# Side-chain changes in a minibinder against ribosomal protein uL14m

The target is uL14m, a protein of the large subunit of the mitochondrial ribosome, here from a protostome.

Target sequence: MELVRLGLRGLHTSPPCSHIIKMSRLRVVDNSAIGKEAMAEGRPPKVIHVYTKTGVGTIGDKVLLAIKGEKKKGILVGVKKHQPPHVPKFDTNNVVLIDDAGTPLGTRIHAPVPHLLRTILKERTISKKSDYSKLIAIATRFV

Starting minibinder sequence: NELEILISILDDKIDEAIYFYDILVLVAKKIENGDDDDDEEIYYYAENTDEYIKFFIETIEEIIETLEKIIKLIEKLLQ

Modelled complex:
Amino acid sequence: MELVRLGLRGLHTSPPCSHIIKMSRLRVVDNSAIGKEAMAEGRPPKVIHVYTKTGVGTIGDKVLLAIKGEKKKGILVGVKKHQPPHVPKFDTNNVVLIDDAGTPLGTRIHAPVPHLLRTILKERTISKKSDYSKLIAIATRFV
Amino acid sequence: NELEILISILDDKIDEAIYFYDILVLVAKKIENGDDDDDEEIYYYAENTDEYIKFFIETIEEIIETLEKIIKLIEKLLQ
């Protein structure tokens, strides 16, 4: 019996572009307890799922993370690779940890975030699929 | 709208469950056949199968909990 795993192999054939895929390690840029502990232990969260249809994440997209043996959700707030116009390029891939409803686990974000993030999260809050109002409130520094 | 948010959460968790199931099936077939090449991603899943089983079970439990919340909310709205 043979197994064809095209979906898993396809993860590595993505074009050289500005997006996040499974197995990426992300830097937690909030002050959440689990995020601080993971970063201090040198074990940054690993992306285990991207909720987009393509499996590819960009700024503002939700991801599922493995962190300290737990699964947690996060919002991408910085991406290292080349970005579309008006989206800054970062030195690392940055994430803010959230709960299922979109509420941040921490109270502060330590790094600047793209201006576009605020627009994206406001639009998604207006559509009533998630409530990102608290995340927007703590995203006070922009590039 | 509370109901829309709960439905969106349920949708996310169903997507997670399908994904974990697909991963576990791929790992099981690798063990049975031993036919995969040196794909590092599949090797990682096989070494971490216990973690993916735990996450799959947790996601199923979360789906049940979300459904219970939806049912309770609908019962309130129908009073």

The site spans target strands carrying Lys46, Ile48, His49, Lys62, Leu64, Ala66, Glu70, Lys71 and Lys73, and loops including Lys22, Met23, Tyr51, Gly69, Asp100 and Lys128 to Asp131. The 79-residue binder meets it with two helices. Each variant is compared with its parent, the best design so far. All structures and outcomes are model predictions, untested by experiment.

## I5W+S8Q

With I5W+S8Q, predicted binding is much weaker. In helix 1, Trp5 rests on target Lys129, which Ile5 only grazes, but Gln8 loses the packing and backbone hydrogen bond that Ser8 makes there. Binder Asp12 also loses its salt bridge to target Lys73. The added bulk may fit this loop poorly.

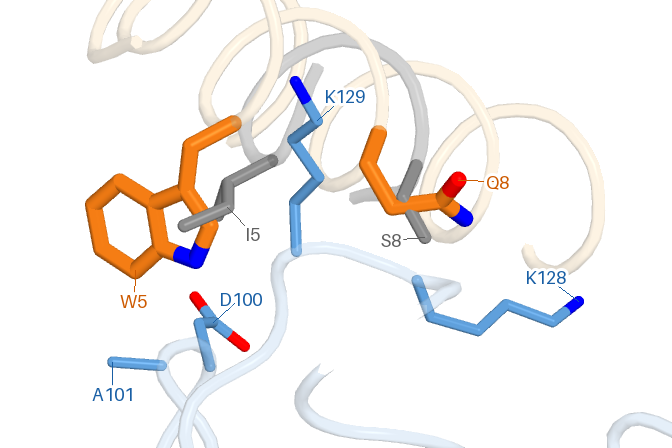
I5W+S8Q near target Asp100, Lys128 and Lys129, with old side chains gray, new ones orange and target residues blue. Here and below, any dashes link polar atoms that lie close in one sampled model; some don't hold up in repeat predictions, and the text doesn't count them.

## K30R+E62H

K30R+E62H also weakens predicted binding greatly. Binder position 30 has no steady target contact in either form. In helix 2, His62 replaces the salt bridge from Glu62 to target Lys71 with a hydrogen bond, so lost charge pairing is the likelier cause.

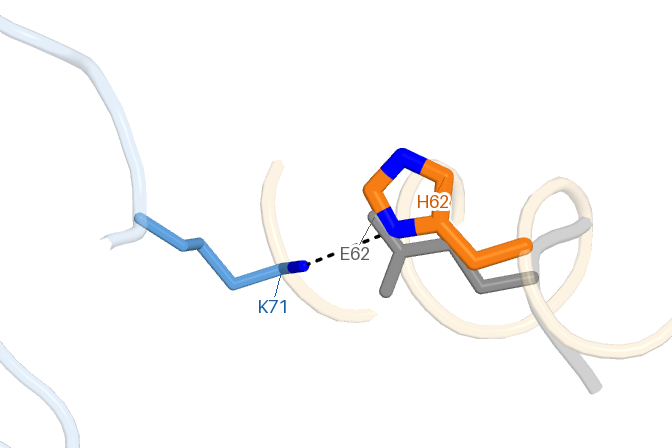
E62H beside target Lys71.

## D15S+Y45F

Predicted binding is stronger with D15S+Y45F, which becomes the parent. Ser15, in helix 1, keeps the hydrogen bond of Asp15 to target His49. Phe45, in helix 2, gives up the contacts of Tyr45 with target Lys22 and Met23, but binder Glu40 now packs against Met23 and pairs with target Lys46. Neither change can be credited alone.

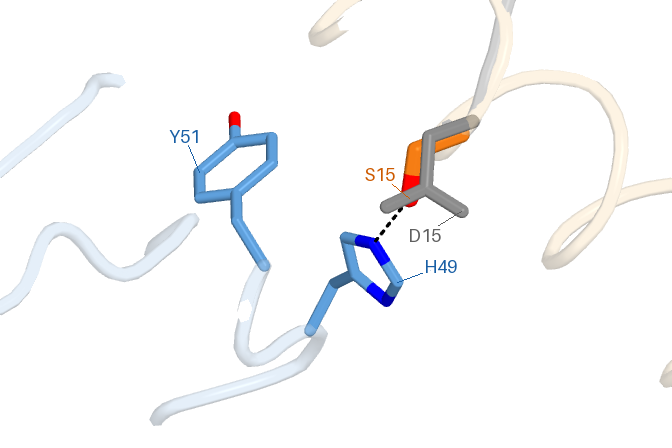
D15S beside target His49 and Tyr51.

## I9V+F20M+K54L

The variant I9V+F20M+K54L has much weaker predicted binding. Val9 still touches target Asp100, but Met20 only brushes the target where Phe20 covers Ile48 and Leu64. Leu54 cannot reproduce the hydrogen bond from Lys54 to the backbone of target Gly69. Both losses plausibly contribute.

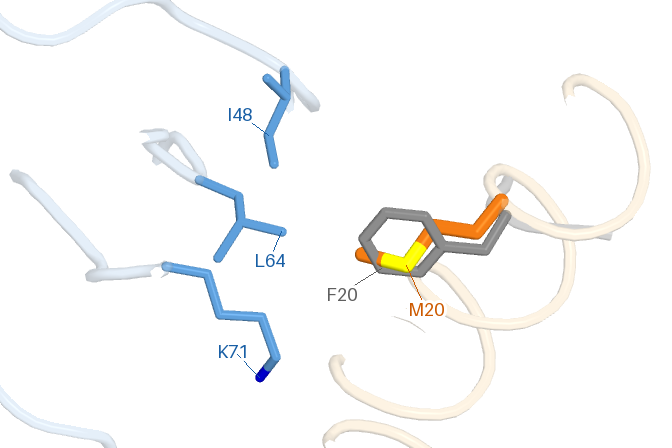
F20M with target Ile48, Leu64 and Lys71.

## E4M+I5Q+E51M

E4M+I5Q+E51M strengthens predicted binding and is carried forward. Met4 loses the faint target contacts of Glu4, and Gln5, like Ile5, only skims the target loop around Lys129. In helix 2, Met51 extends the packing of Glu51 from target Gly69 to Ala66, a patch that may suit a nonpolar chain. Binder Lys54 gains a salt bridge to target Glu70, while binder Ser8 loses its hydrogen bond.

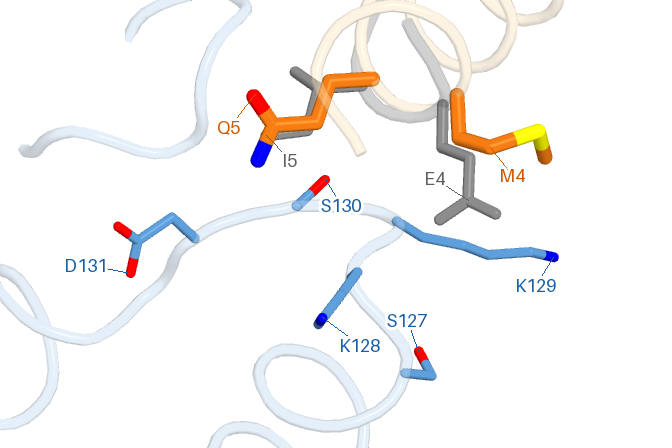
I5Q and E4M beside target Ser127 to Asp131.

## S15A+E58I

For S15A+E58I, predicted binding is weaker. Ala15 lacks the hydroxyl that bonds to target His49. In helix 2, Ile58 removes a negative charge near target Glu70 and packs on target Lys71, which looks helpful, so suspicion falls on the lost hydrogen bond.

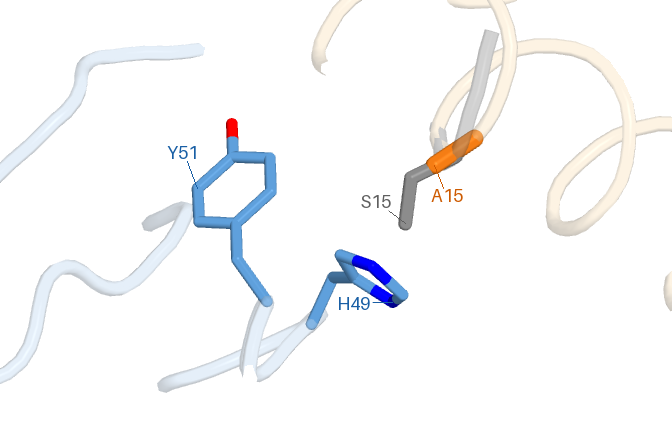
S15A beside target His49 and Tyr51.

## N1S+Q5R+Y19Q

N1S+Q5R+Y19Q likewise gives weaker predicted binding. Binder positions 1 and 5 remain marginal to the interface. In helix 1, Tyr19 spans target Lys22, Ile48 and His49, whereas Gln19 reaches only His49, suggesting that the broad ring is useful.

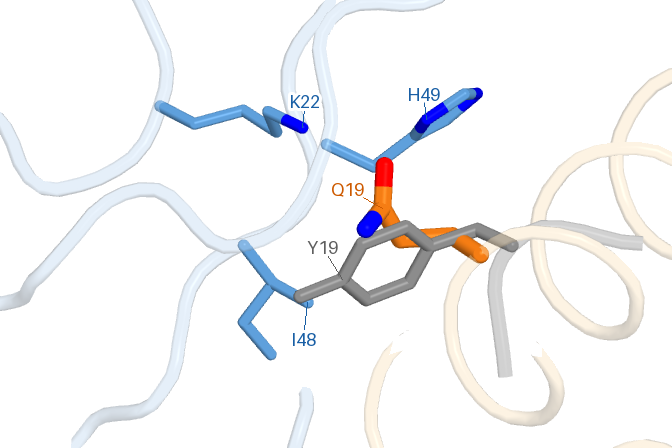
Y19Q with target Lys22, Ile48 and His49.

## Q5I+K54Y+F55Y

Predicted binding is far weaker with Q5I+K54Y+F55Y. Ile5 hardly touches the target, and Tyr54 loses the bonds of Lys54 to target Gly69 and Glu70. Phe55, in helix 2, lies across target Ile48, Ala66 and Gly69 to Lys71, but Tyr55 keeps only Ile48 and Lys71. There may be little room for its hydroxyl.

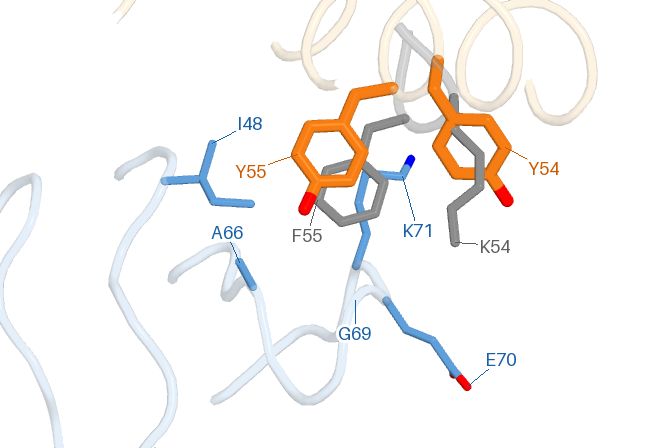
F55Y and K54Y with target Ile48, Ala66, Gly69, Glu70 and Lys71.

## D12R+F55L

D12R+F55L leaves predicted binding much weaker, and the binder cannot be placed reliably. In the parent, Asp12 of helix 1 pairs with target Lys62 and Lys73, which would be expected to repel arginine. Leu55 also offers less surface than Phe55, though the new contacts are unknown.

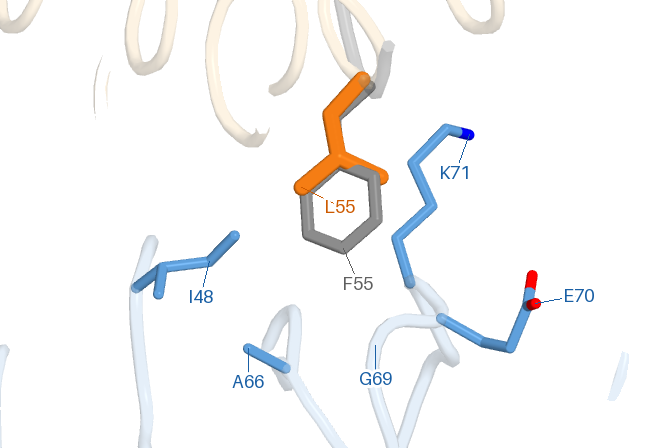
F55L, laid onto the parent's pose, with target Ile48, Ala66 and Gly69 to Lys71.

## Q5S+Y44S+F55E

With Q5S+Y44S+F55E, predicted binding is again much weaker and the binding mode uncertain. Gln5 is peripheral, but Ser44 removes a helix 2 ring that lies against target Met23 and Lys46. Glu55 would bring a negative charge to the patch by target Ile48, close to Glu70. Either could unsettle the helix.

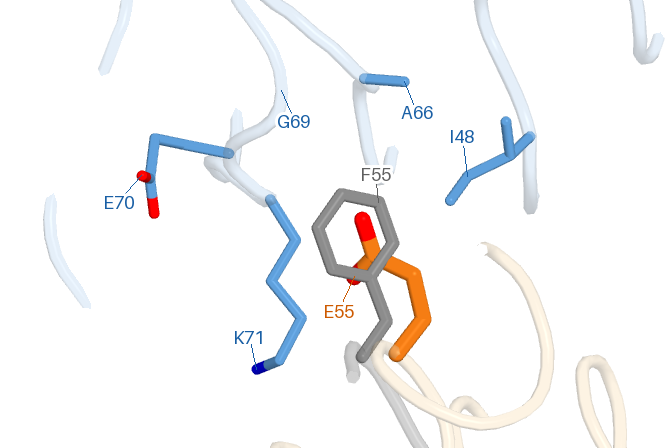
F55E, laid onto the parent's pose, with target Ile48, Ala66 and Gly69 to Lys71.

## Q5R+E41N+Y44Q

Q5R+E41N+Y44Q weakens predicted binding sharply. Arg5 just grazes target Lys129. Asn41 loses the salt bridge from Glu41 to target Lys22 and its packing on Met23, and Gln44 finds no steady partner. Binder Glu40 disengages too, so this stretch of helix 2 appears to let go.

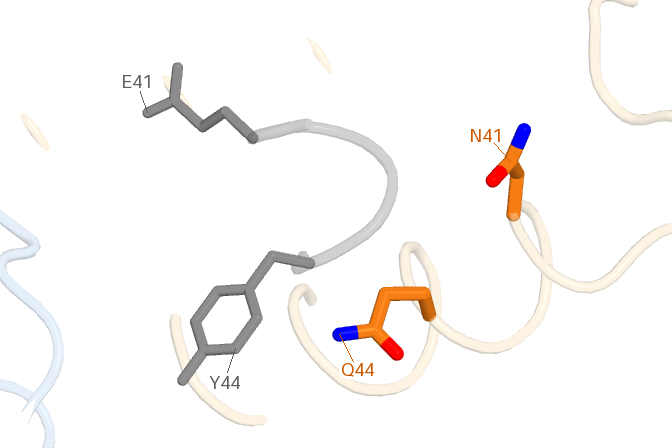
Y44Q and E41N, with the parent laid onto the new pose and no target residue near enough to draw.

## K13F+F20Y

Much weaker predicted binding follows K13F+F20Y, with no dependable placement of the binder. Phe13 cannot form the salt bridge that Lys13 makes with target Asp100, and Tyr20 would add a hydroxyl near nonpolar target Ile48 and Leu64. Their effects cannot be separated.

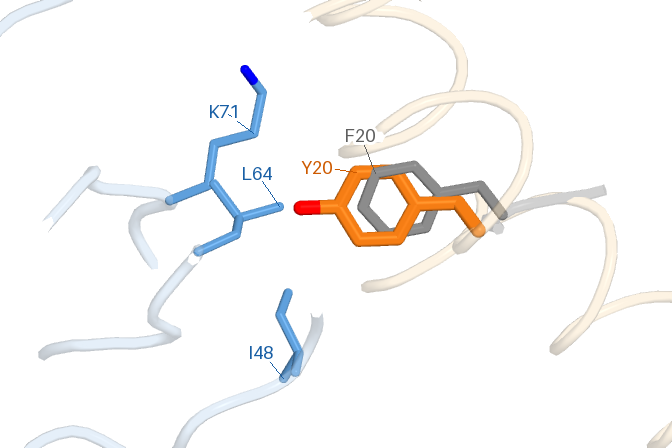
F20Y, laid onto the parent's pose, with target Ile48, Leu64 and Lys71.

## Y44E+K54L

Y44E+K54L makes predicted binding weaker. Glu44 still packs on target Met23 and forms a salt bridge to target Lys46, but binder Glu40 loses its own bridge to that lysine. Leu54 forfeits the bonds to target Gly69 and Glu70. The acid may partly stand in for Tyr44, with nothing offsetting the loss of Lys54.

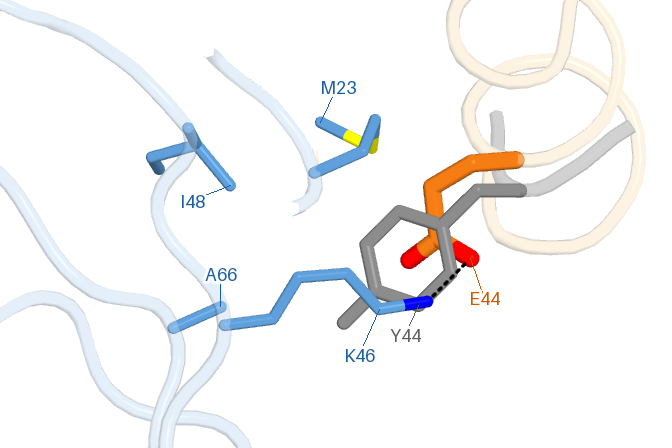
Y44E with target Met23, Lys46, Ile48 and Ala66.

## I9D+E16V+E40D

Predicted binding is much weaker for I9D+E16V+E40D, and the binder shifts. Asp9 leaves target Asp100, perhaps repelled, and the shorter Asp40 no longer reaches target Met23 or Lys46. In helix 1, Val16 packs on target His49 and Leu64 but lacks the hydrogen bond to target Tyr51 and salt bridge to Lys71 that Glu16 provides. Binder Asp12 also loses its salt bridges.

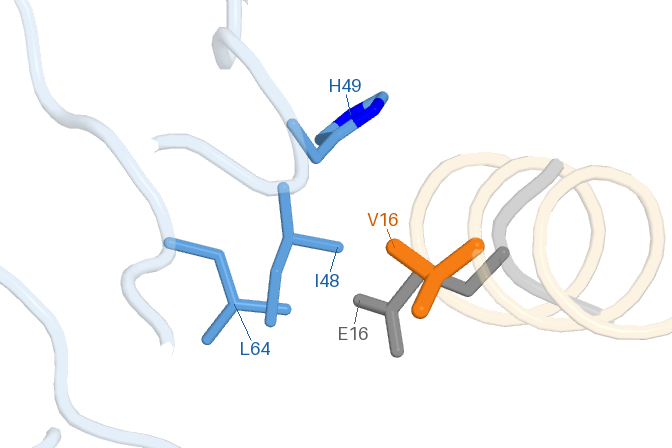
E16V with target Ile48, His49 and Leu64, the parent laid onto the new pose.

## K13R+E41D

K13R+E41D gives much weaker predicted binding. Arg13, like Lys13, pairs with target Asp100 while sitting near the positive target Lys71 and Lys73. Asp41 keeps target Met23 but loses Lys22, and binder Glu40 loses its contacts. Both charges are conserved, so side-chain reach probably matters.

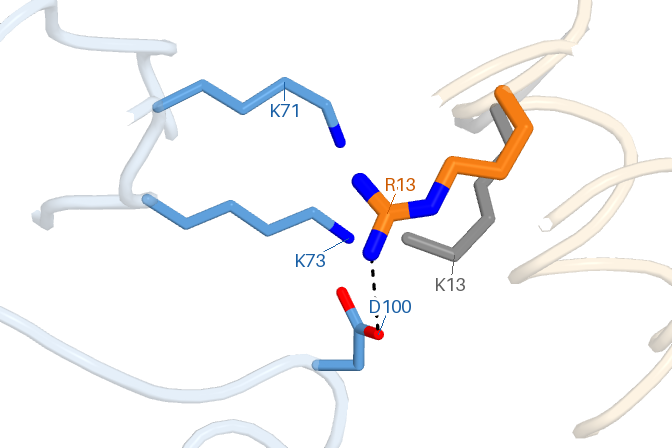
K13R with target Lys71, Lys73 and Asp100.

## E16Q+Y44L+M51L

With E16Q+Y44L+M51L, predicted binding is far weaker. Neutral Gln16 loses target Tyr51 and offers target Lys71 only a hydrogen bond. Leu44 has no steady contact, and Leu51 keeps target Gly69 but loses Ala66. Binder Asp12 and Ser15 also lose bonds, so the cost is probably spread over both helices.

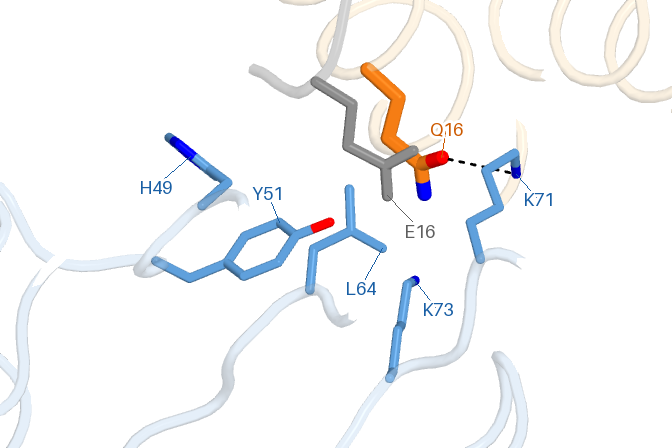
E16Q with target His49, Tyr51, Leu64, Lys71 and Lys73.

## K54R+E58L

K54R+E58L leaves predicted binding essentially unchanged, and the parent is retained. Arg54 preserves the hydrogen bond to target Gly69 but loses the salt bridge to Glu70. Leu58 removes the like charge beside that glutamate and packs on target Lys71. Gains and losses may cancel.

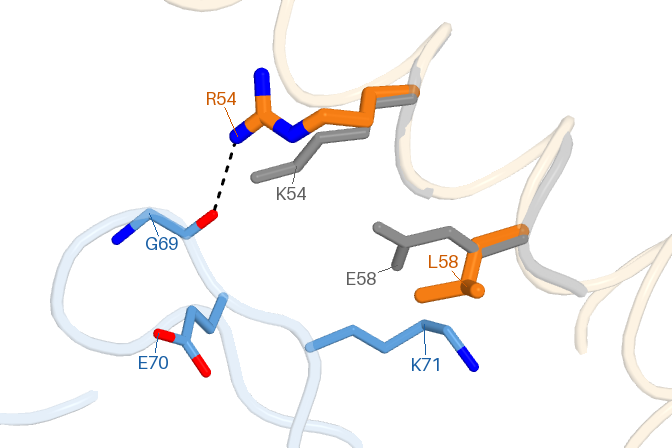
K54R+E58L with target Gly69, Glu70 and Lys71.

## The final design

The best design is E4M+I5Q+D15S+Y45F+E51M. Its predicted binding is much stronger than that of the starting design, and its interface is modelled with confidence.

Final sequence: NELMQLISILDDKISEAIYFYDILVLVAKKIENGDDDDDEEIYYFAENTDMYIKFFIETIEEIIETLEKIIKLIEKLLQ

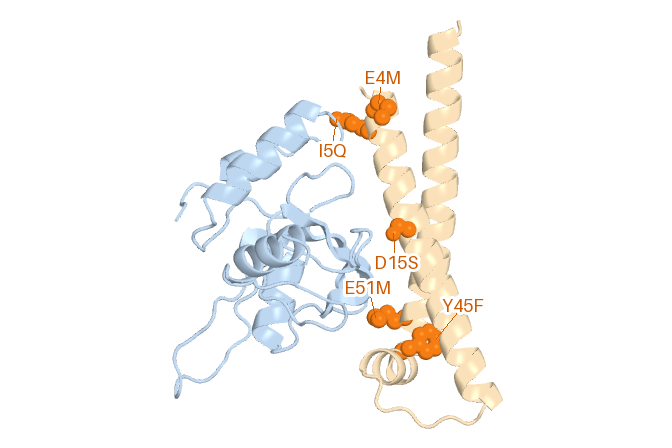
The final complex, target pale blue and binder pale orange, with side chains that differ from the start as orange spheres.

## What the target wants from a binder

Because every variant combines changes, individual preferences are inferred. The predictions favor a nonpolar center, with binder Phe20 and Phe55 over target Ile48, Leu64 and Ala66, and binder Met51 beside Ala66 and Gly69. Binder Tyr19 and Tyr44 extend this cover toward target His49 and Met23.

Around that center, the predictions favor acids facing the target's lysines: binder Asp12 for Lys62 and Lys73, Glu16 and Glu62 for Lys71, Glu40 for Lys46 and Glu41 for Lys22. They also favor a small hydrogen-bonding residue at binder position 15 for target His49, a long basic one at 54 for the target Gly69 backbone, and binder Ile9 and Lys13 beside target Asp100. Binder position 58 appears to tolerate leucine, at least alongside Arg54.

The changes to avoid are those that accompany weaker predicted binding: neutralizing, reversing or shortening the interface acids, replacing the binder's rings at 19, 20, 44 and 55, even with tyrosine for phenylalanine, and putting leucine or tyrosine at 54.